# Side-chain preferences of a minibinder against a BrnT family toxin

The target was a bacterial toxin of the BrnT family, possibly a single domain of it. Its binding site was a largely hydrophobic surface bordered by polar and charged residues.

Target sequence: MVLGDDLINIQGFEWDKGNLEHIEKHSVDYRECEEIFLNEPLLLSEDEAHSKIERRFQALGVTNERRLIFLAFTIRKNKIRVVSARDQNRKERKELQQGGGENYE

Starting minibinder, 90 residues: QNLPSLKTFVEIVRKNLEKRADPEFTAELLAIIEEAIKEFGDDDKAIYEKTYDKPKAIALEMAKEGKQDTKDYKQVVIAAFKFILMAQAQ

Predicted structure:
Amino acid sequence: MVLGDDLINIQGFEWDKGNLEHIEKHSVDYRECEEIFLNEPLLLSEDEAHSKIERRFQALGVTNERRLIFLAFTIRKNKIRVVSARDQNRKERKELQQGGGENYE
Amino acid sequence: QNLPSLKTFVEIVRKNLEKRADPEFTAELLAIIEEAIKEFGDDDKAIYEKTYDKPKAIALEMAKEGKQDTKDYKQVVIAAFKFILMAQAQ
Repeated sequence: MVLGDDLINIQGFEWDKGNLEHIEKHSVDYRECEEIFLNEPLLLSEDEAHSKIERRFQALGVTNERRLIFLAFTIRKNKIRVVSARDQNRKERKELQQGGGENYE
Repeated sequence: QNLPSLKTFVEIVRKNLEKRADPEFTAELLAIIEEAIKEFGDDDKAIYEKTYDKPKAIALEMAKEGKQDTKDYKQVVIAAFKFILMAQAQ
């Protein structure tokens, strides 16, 4: 993933009622979403199919309690806005393990 | 010209933290980063090796104290993320 000004200039997270309610449908807490940005492995990609009007990113990551999360987010006013969060599926877990490759104990 | 060096990336992290420093935790992180820059100057790899794991360590300490809802906690999390991005770009 090529570093761009969007990622370099991030300053925080944007949470409001809309995105908080959306992630609760998958039993994901906003703190878990934030935690994946602390932890490795973390695989980032741009979702080109959904980036035509506003750049959209995907992350495969791990919470502090080792829960494997898929996260979709945009960047608005230099803040990460989570638009979707859920547990990883089998393909994603395999992709993260291969891409991360690290023993992090 | 558009790709930051390791030193430049660490300085960006430092600058963002200065704007919102919490005296206890973000000040600790700032001090660590500033000391590394002062000590190692142009040695980007040395600066990175001295600092890369500090944002996560501080974020975990803040979480144990229940400070996850503060803006300063989120700033430390973003600092940790930027160090991960920098490591992956190199």

The site combined target L3, L7, I8, I10, F13, F37, L38, L42 and L44 with the more polar Y30, R31, E34, E35, N39 and E40. The starting binder met it mainly through helix 4. All structures were computed, and every statement about binding is a prediction drawn from a modeled interface rather than a measurement. Each variant was compared with its parent, the best design up to that point.

## 1. I78→Q and L85→S

In binder helix 4, I78 lay against target I10, G12 and F13, and L85 against target L3 and L7. With both replaced, the variant ranked far worse. No reliable binding geometry emerged. Polar side chains probably suit these hydrophobic patches poorly, although the two effects could not be separated.

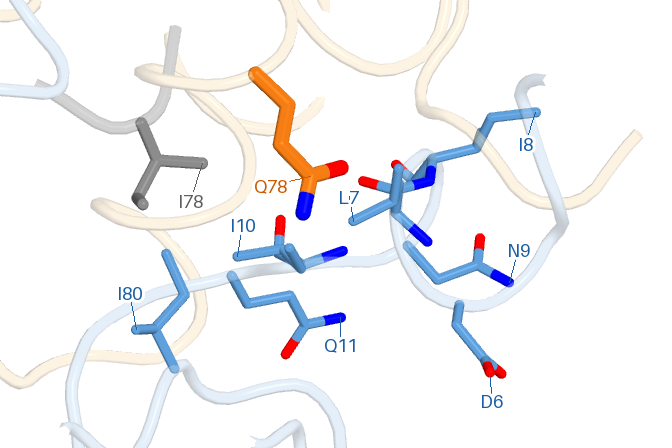
I78→Q overlaid on the parent's pose near target I8, I10 and Q11, with the old side chain gray, the new one orange and target residues blue. In every panel, a dashed line is a polar contact in that particular model; the text follows the consensus of the predictions, so the two can differ.

## 2. P55→I

Binder P55, in helix 3, had no persistent contact with the target. Predicted affinity decreased with isoleucine. The new residue also made no lasting contact, but the binder sat differently, suggesting that proline shaped the helix in a way that influenced docking.

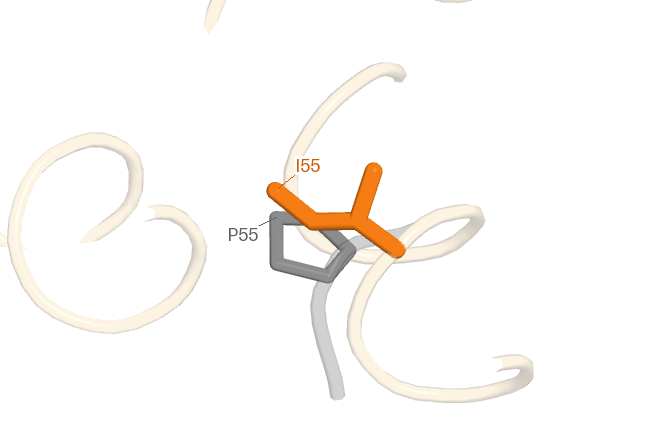
P55→I, with the parent overlaid on the new pose and no target residue close enough to draw.

## 3. F9→L and L60→W

Binder F9 in helix 1 grazed target I8, while L60 in helix 3 grazed target N64. The pair of edits was predicted to destabilize the complex greatly. Yet leucine packed against target I8, and tryptophan met target N64 and hydrogen-bonded to N39. These added contacts did not explain the result.

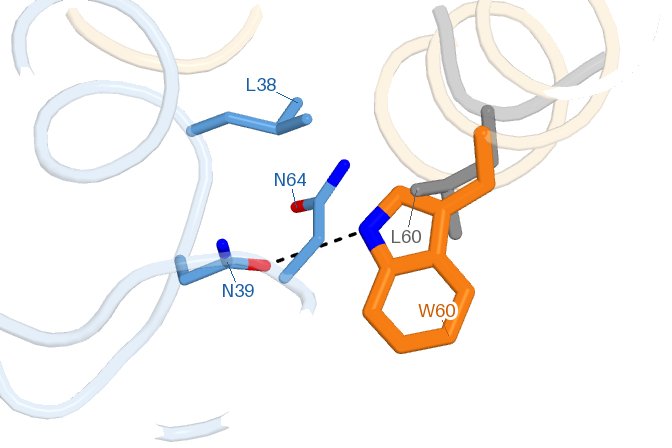
L60→W beside target L38, N39 and N64.

## 4. V77→A

From binder helix 4, V77 touched both target F13 and L38. Shortening it to alanine lowered the ranking sharply, and the binder could no longer be placed with confidence. Valine's branched side chain probably filled hydrophobic space that a methyl group could not.

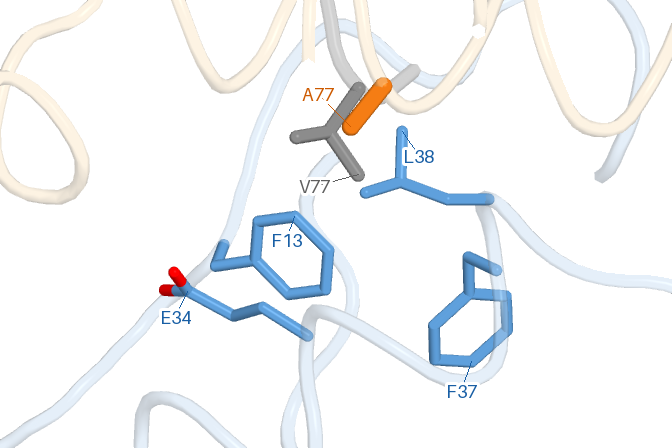
V77→A overlaid on the parent's pose, with target F13, E34, F37 and L38.

## 5. A80→V and Q88→H

Both edits fell in binder helix 4, where A80 rested on target L38 and Q88 hydrogen-bonded to the backbone of target L42. Together they were expected to hurt substantially. Valine kept alanine's contact, whereas histidine lost the bond and only brushed target E40 and N103. That loss, or crowding by valine, may have been responsible.

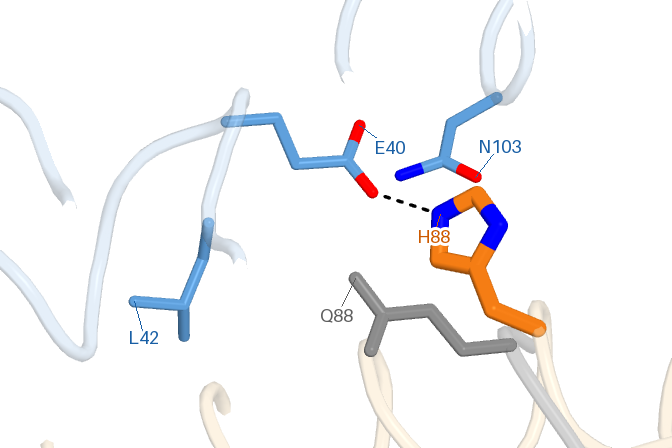
Q88→H with target E40, L42 and N103.

## 6. F81→M

Binder F81, in helix 4, nestled against target F37, L42 and L44 and shared a backbone hydrogen bond with F37. The methionine variant ranked lower. It adopted a different pose, with the new side chain on target I10 and F37. A flexible chain probably filled this patch less well than a broad, rigid ring.

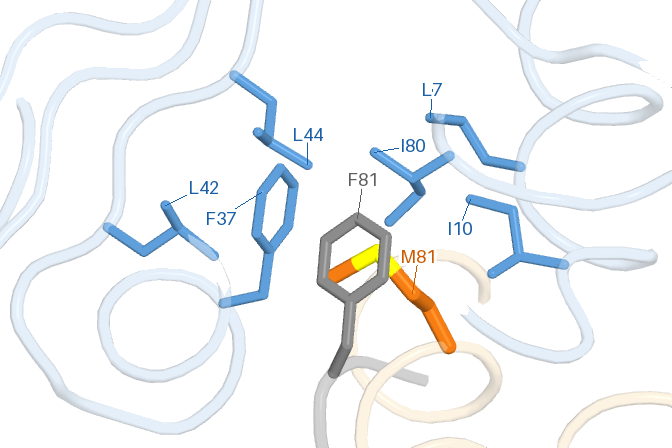
F81→M among target I10, F37, L42 and L44.

## 7. K82→L and I84→Q

In binder helix 4, K82 hydrogen-bonded to the backbone of target I8 and I10, and I84 contacted target E40 and L42. Predicted affinity increased, and this variant became the parent. Leucine packed against target I8, glutamine retained target L42, and binder N16 reached target Q11. Leucine may have avoided the cost of burying a charge, while glutamine may have suited the polar rim; neither was tested alone.

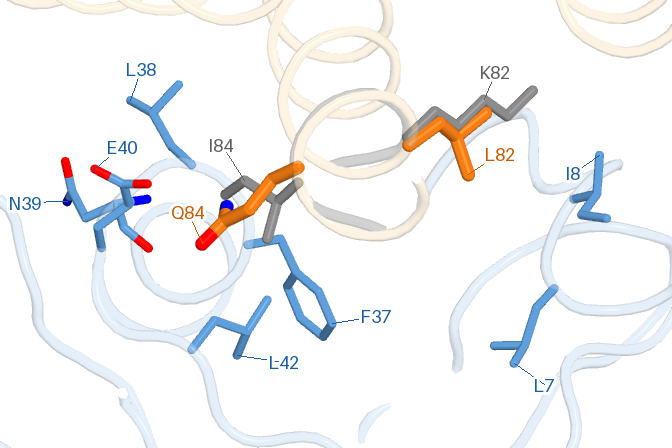
K82→L and I84→Q with target L7, I8, F37, E40 and L42.

## 8. D22→E

D22 occupied a binder loop and made no stable target contact. Lengthening it to glutamate gave a design that ranked worse. The residue stayed off the interface, but the hydrogen bonds from binder N16 to target Q11 and from binder Y52 to the target L38 backbone disappeared. Altered loop geometry may have shifted the helices.

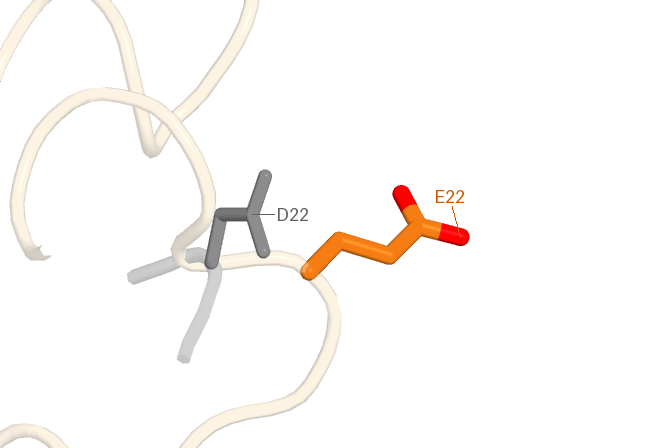
D22→E, with no target residue near enough to show.

## 9. Q88→S

Binder Q88 still hydrogen-bonded to the backbone of target L42. With serine, predicted affinity fell steeply. The shorter residue merely skimmed target M1 and N103, and new bonds elsewhere, including binder K56 to target N39, did not compensate. Polarity alone seemed insufficient without glutamine's reach.

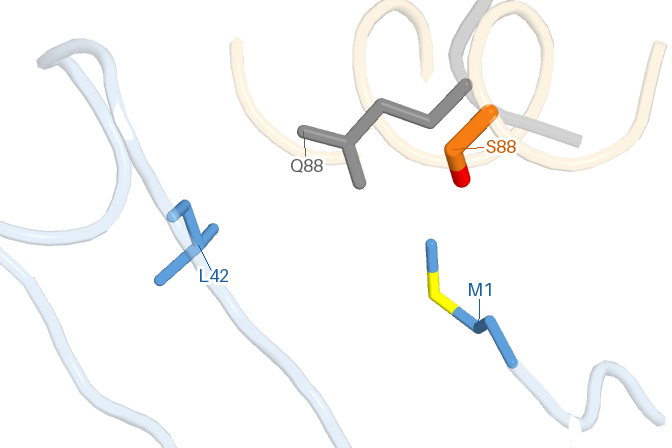
Q88→S near target M1 and L42.

## 10. E39→K and Q88→A

Binder E39, in helix 2, had no regular target partner, whereas Q88 held the backbone of target L42. This variant ranked far lower than the parent. Neither new residue engaged the target steadily. Loss of the backbone bond was a plausible cause, consistent with the serine variant.

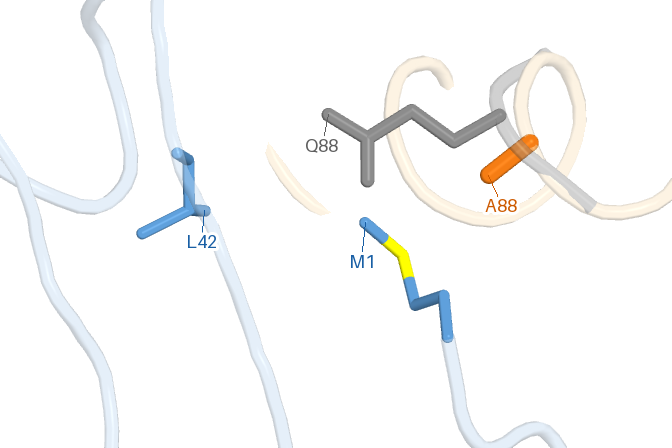
Q88→A near target M1 and L42.

## 11. K74→R

K74, in binder helix 4, lay against target F13 and formed a salt bridge with target E34. Arginine was predicted to destabilize the complex. It preserved both interactions, but binder Y52 lost target L38 and E40, and binder L3 lost target L3. Accommodating the larger charged group may have disturbed the wider fit.

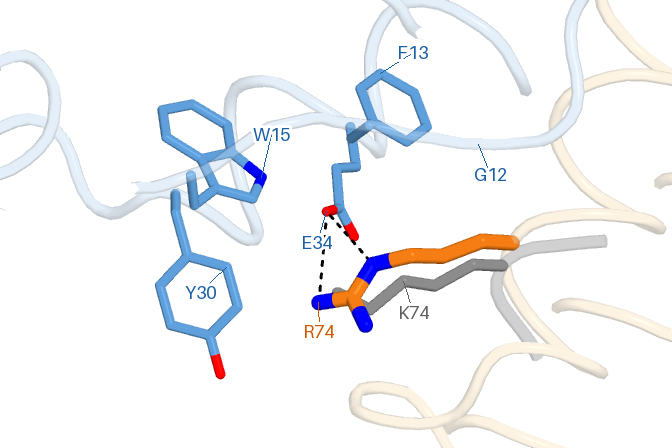
K74→R with target F13, W15, Y30 and E34.

## 12. Q68→A and M86→W

The binder loop residue Q68 leaned on target R31, and M86 in helix 4 lightly touched target L3. These edits were expected to hurt. Alanine only grazed target E34, and tryptophan found no consistent partner. The missing loop contact or the added bulk could have contributed.

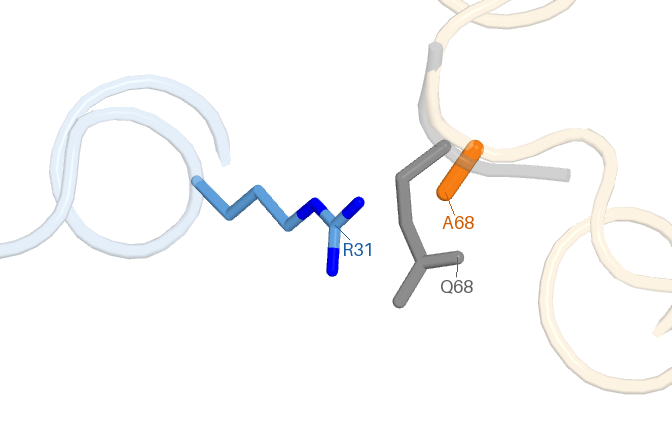
Q68→A beside target R31.

## 13. F9→A

In this parent, binder F9 packed against target I8 from helix 1. Removing the ring caused a large decrease in predicted affinity. Alanine made no lasting target contact. Because the earlier leucine-containing variant fared poorly despite reaching target I8, the ring may also have supported the binder's own fold.

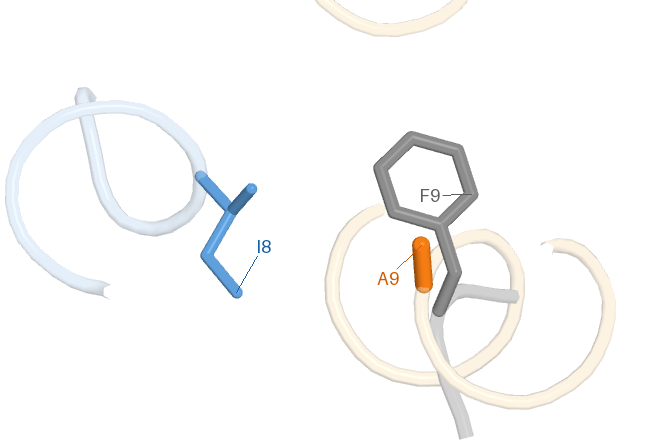
F9→A beside target I8.

## 14. K74→A and A80→G

Binder K74 engaged target F13 and E34, while A80 made glancing contact with target F37 and L38. The doubly shortened variant ranked much worse. Alanine lost both the packing and the salt bridge, and glycine just brushed target L38. The missing interactions probably mattered, though glycine could also have loosened helix 4.

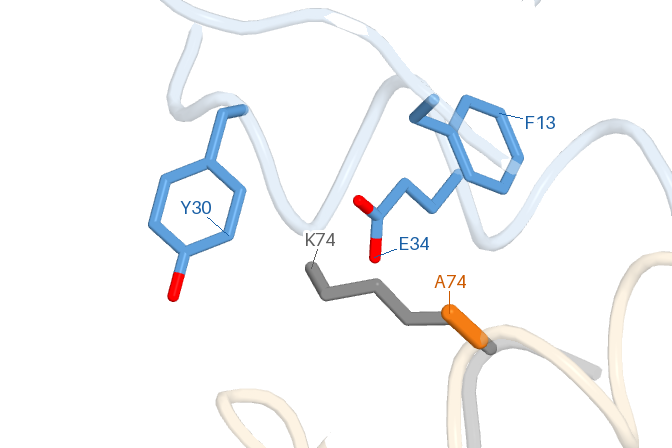
K74→A with target F13, Y30 and E34.

## 15. Q68→F and F81→G

Binder Q68 contacted target R31, and F81 covered target F37, L42 and L44. Replacing both was predicted to destabilize the complex severely, and no dependable pose was obtained. Since even methionine at position 81 had ranked lower, losing the whole side chain was a likely cause, although the loop edit may have contributed.

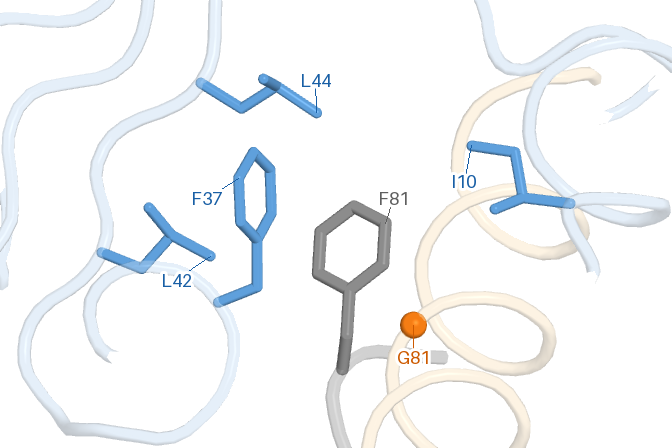
F81→G overlaid on the parent's pose, with target I10, F37, L42 and L44.

## 16. P4→D and K74→M

P4, in the binder's opening loop, touched target I8, while K74 rested on target F13 and paired with E34. The variant ranked far lower, and its placement was uncertain. Methionine cannot form a salt bridge, and aspartate would bring charge to a hydrophobic contact; either could have accounted for the decline.

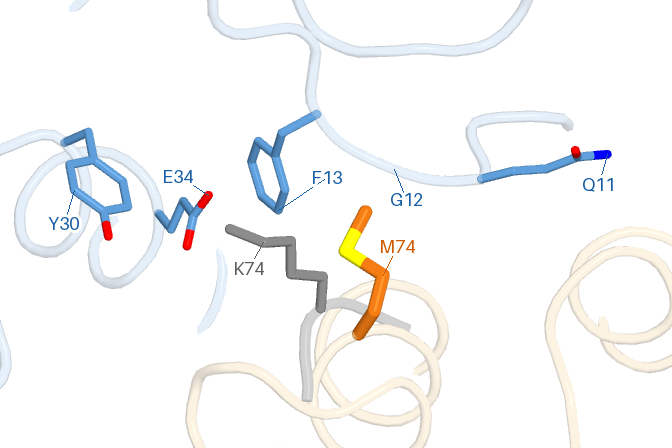
K74→M overlaid on the parent's pose, with target F13, Y30 and E34.

## 17. E39→K

Binder E39, which lacked steady target contacts, was now edited alone. The charge reversal ranked higher and was carried forward into a new parent. Lysine made no persistent contact either, so direct interactions did not explain the gain. Long-range attraction to the net acidic target was one possibility. The result also pointed to Q88→A as the liability in variant 10.

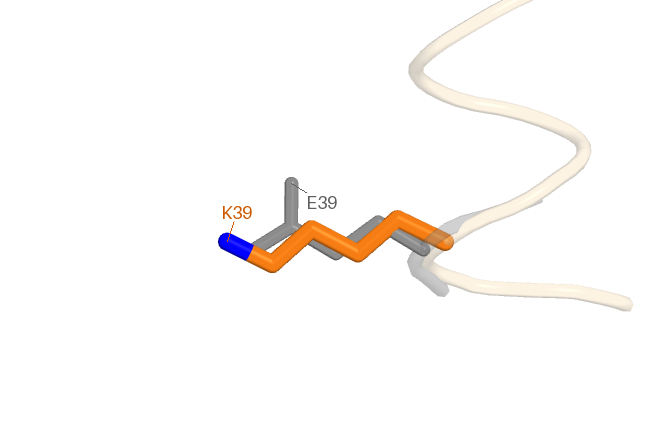
E39→K, with no target residue within drawing distance.

## 18. D22→E and Q68→K

Of these binder loop residues, D22 lay off the interface and Q68 touched target R31. Predicted affinity dropped markedly. Lysine nevertheless kept that contact and added a salt bridge to target E35, while binder R20 lost its bond to target Q11 and binder Y52 lost target L38 and E40. D22→E had ranked worse on the previous parent and may have caused part of the decline.

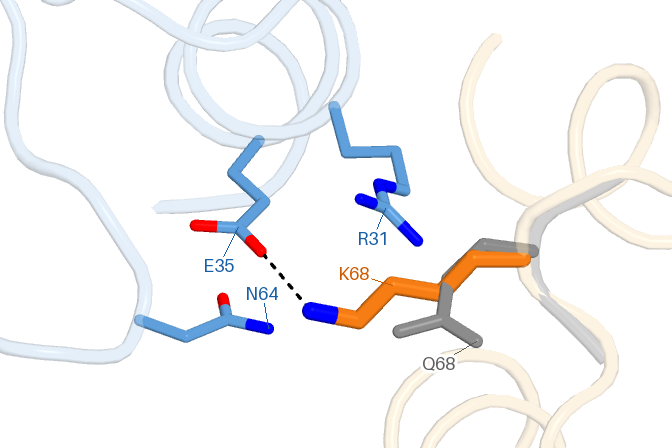
Q68→K with target R31, E35 and N64.

## 19. I58→V and K71→P

Neither binder I58 in helix 3 nor K71 in helix 4 contacted the target consistently. The ranking was essentially unchanged, and the parent was retained. Both replacements remained off the interface. Valine is a conservative substitute, and proline is often accepted near the start of a helix, which may explain the tolerance.

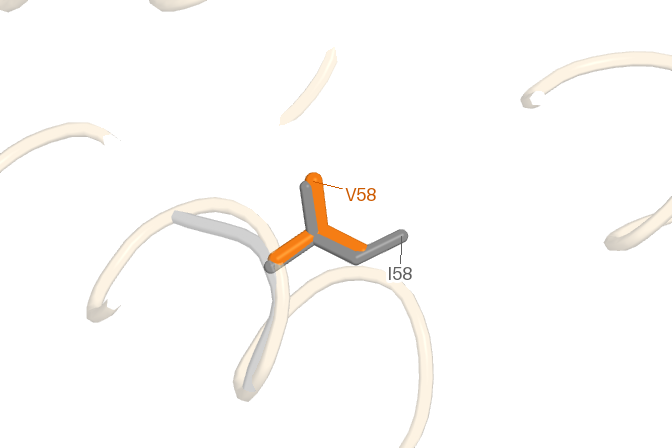
I58→V, with no target residue close enough to appear.

## What the target favors

The best design was variant 17, which carried E39→K, K82→L and I84→Q and ranked far better than the start, with a confidently predicted interface.

Final sequence: QNLPSLKTFVEIVRKNLEKRADPEFTAELLAIIEEAIKKFGDDDKAIYEKTYDKPKAIALEMAKEGKQDTKDYKQVVIAAFLFQLMAQAQ

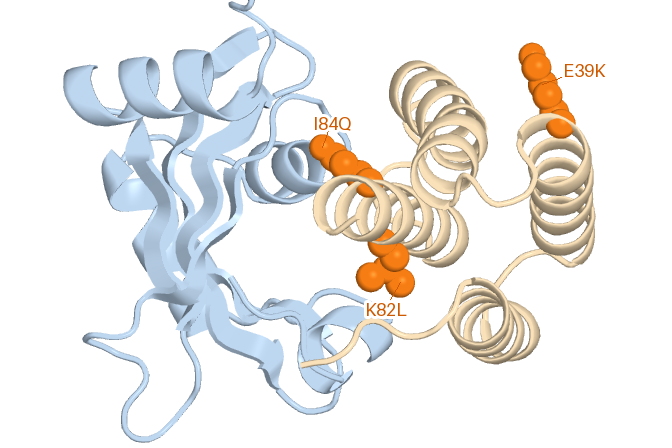
The final complex, with the target pale blue, the binder pale orange and side chains that differ from the start as orange spheres.

The predictions favored a hydrophobic face on binder helix 4: V77 and I78 against target F13, an aromatic F81 against target F37 and L42, and L85 against target L3. Binder F9 and L82 helped cover target I8. Single edits supported keeping the ring at positions 9 and 81 and the branched side chain at 77. Evidence for I78, L85, a nonpolar residue at 82 and a polar one at 84 came only from paired edits.

At either end of this face, the predictions favored specific polar groups. Binder K74 paired with target E34 and was preferred even to arginine, while binder Q88 had the reach to bond with the target L42 backbone. Away from the interface, the preferred binder residues were lysine at 39, aspartate at 22 and proline at 55.

The modeled outcomes argued against shrinking the hydrophobic face or making it polar, shortening Q88, or removing the charge at 74. Additional contacts were no guarantee of higher predicted affinity, since variants that gained a hydrogen bond or salt bridge at the rim could still rank far below their parents.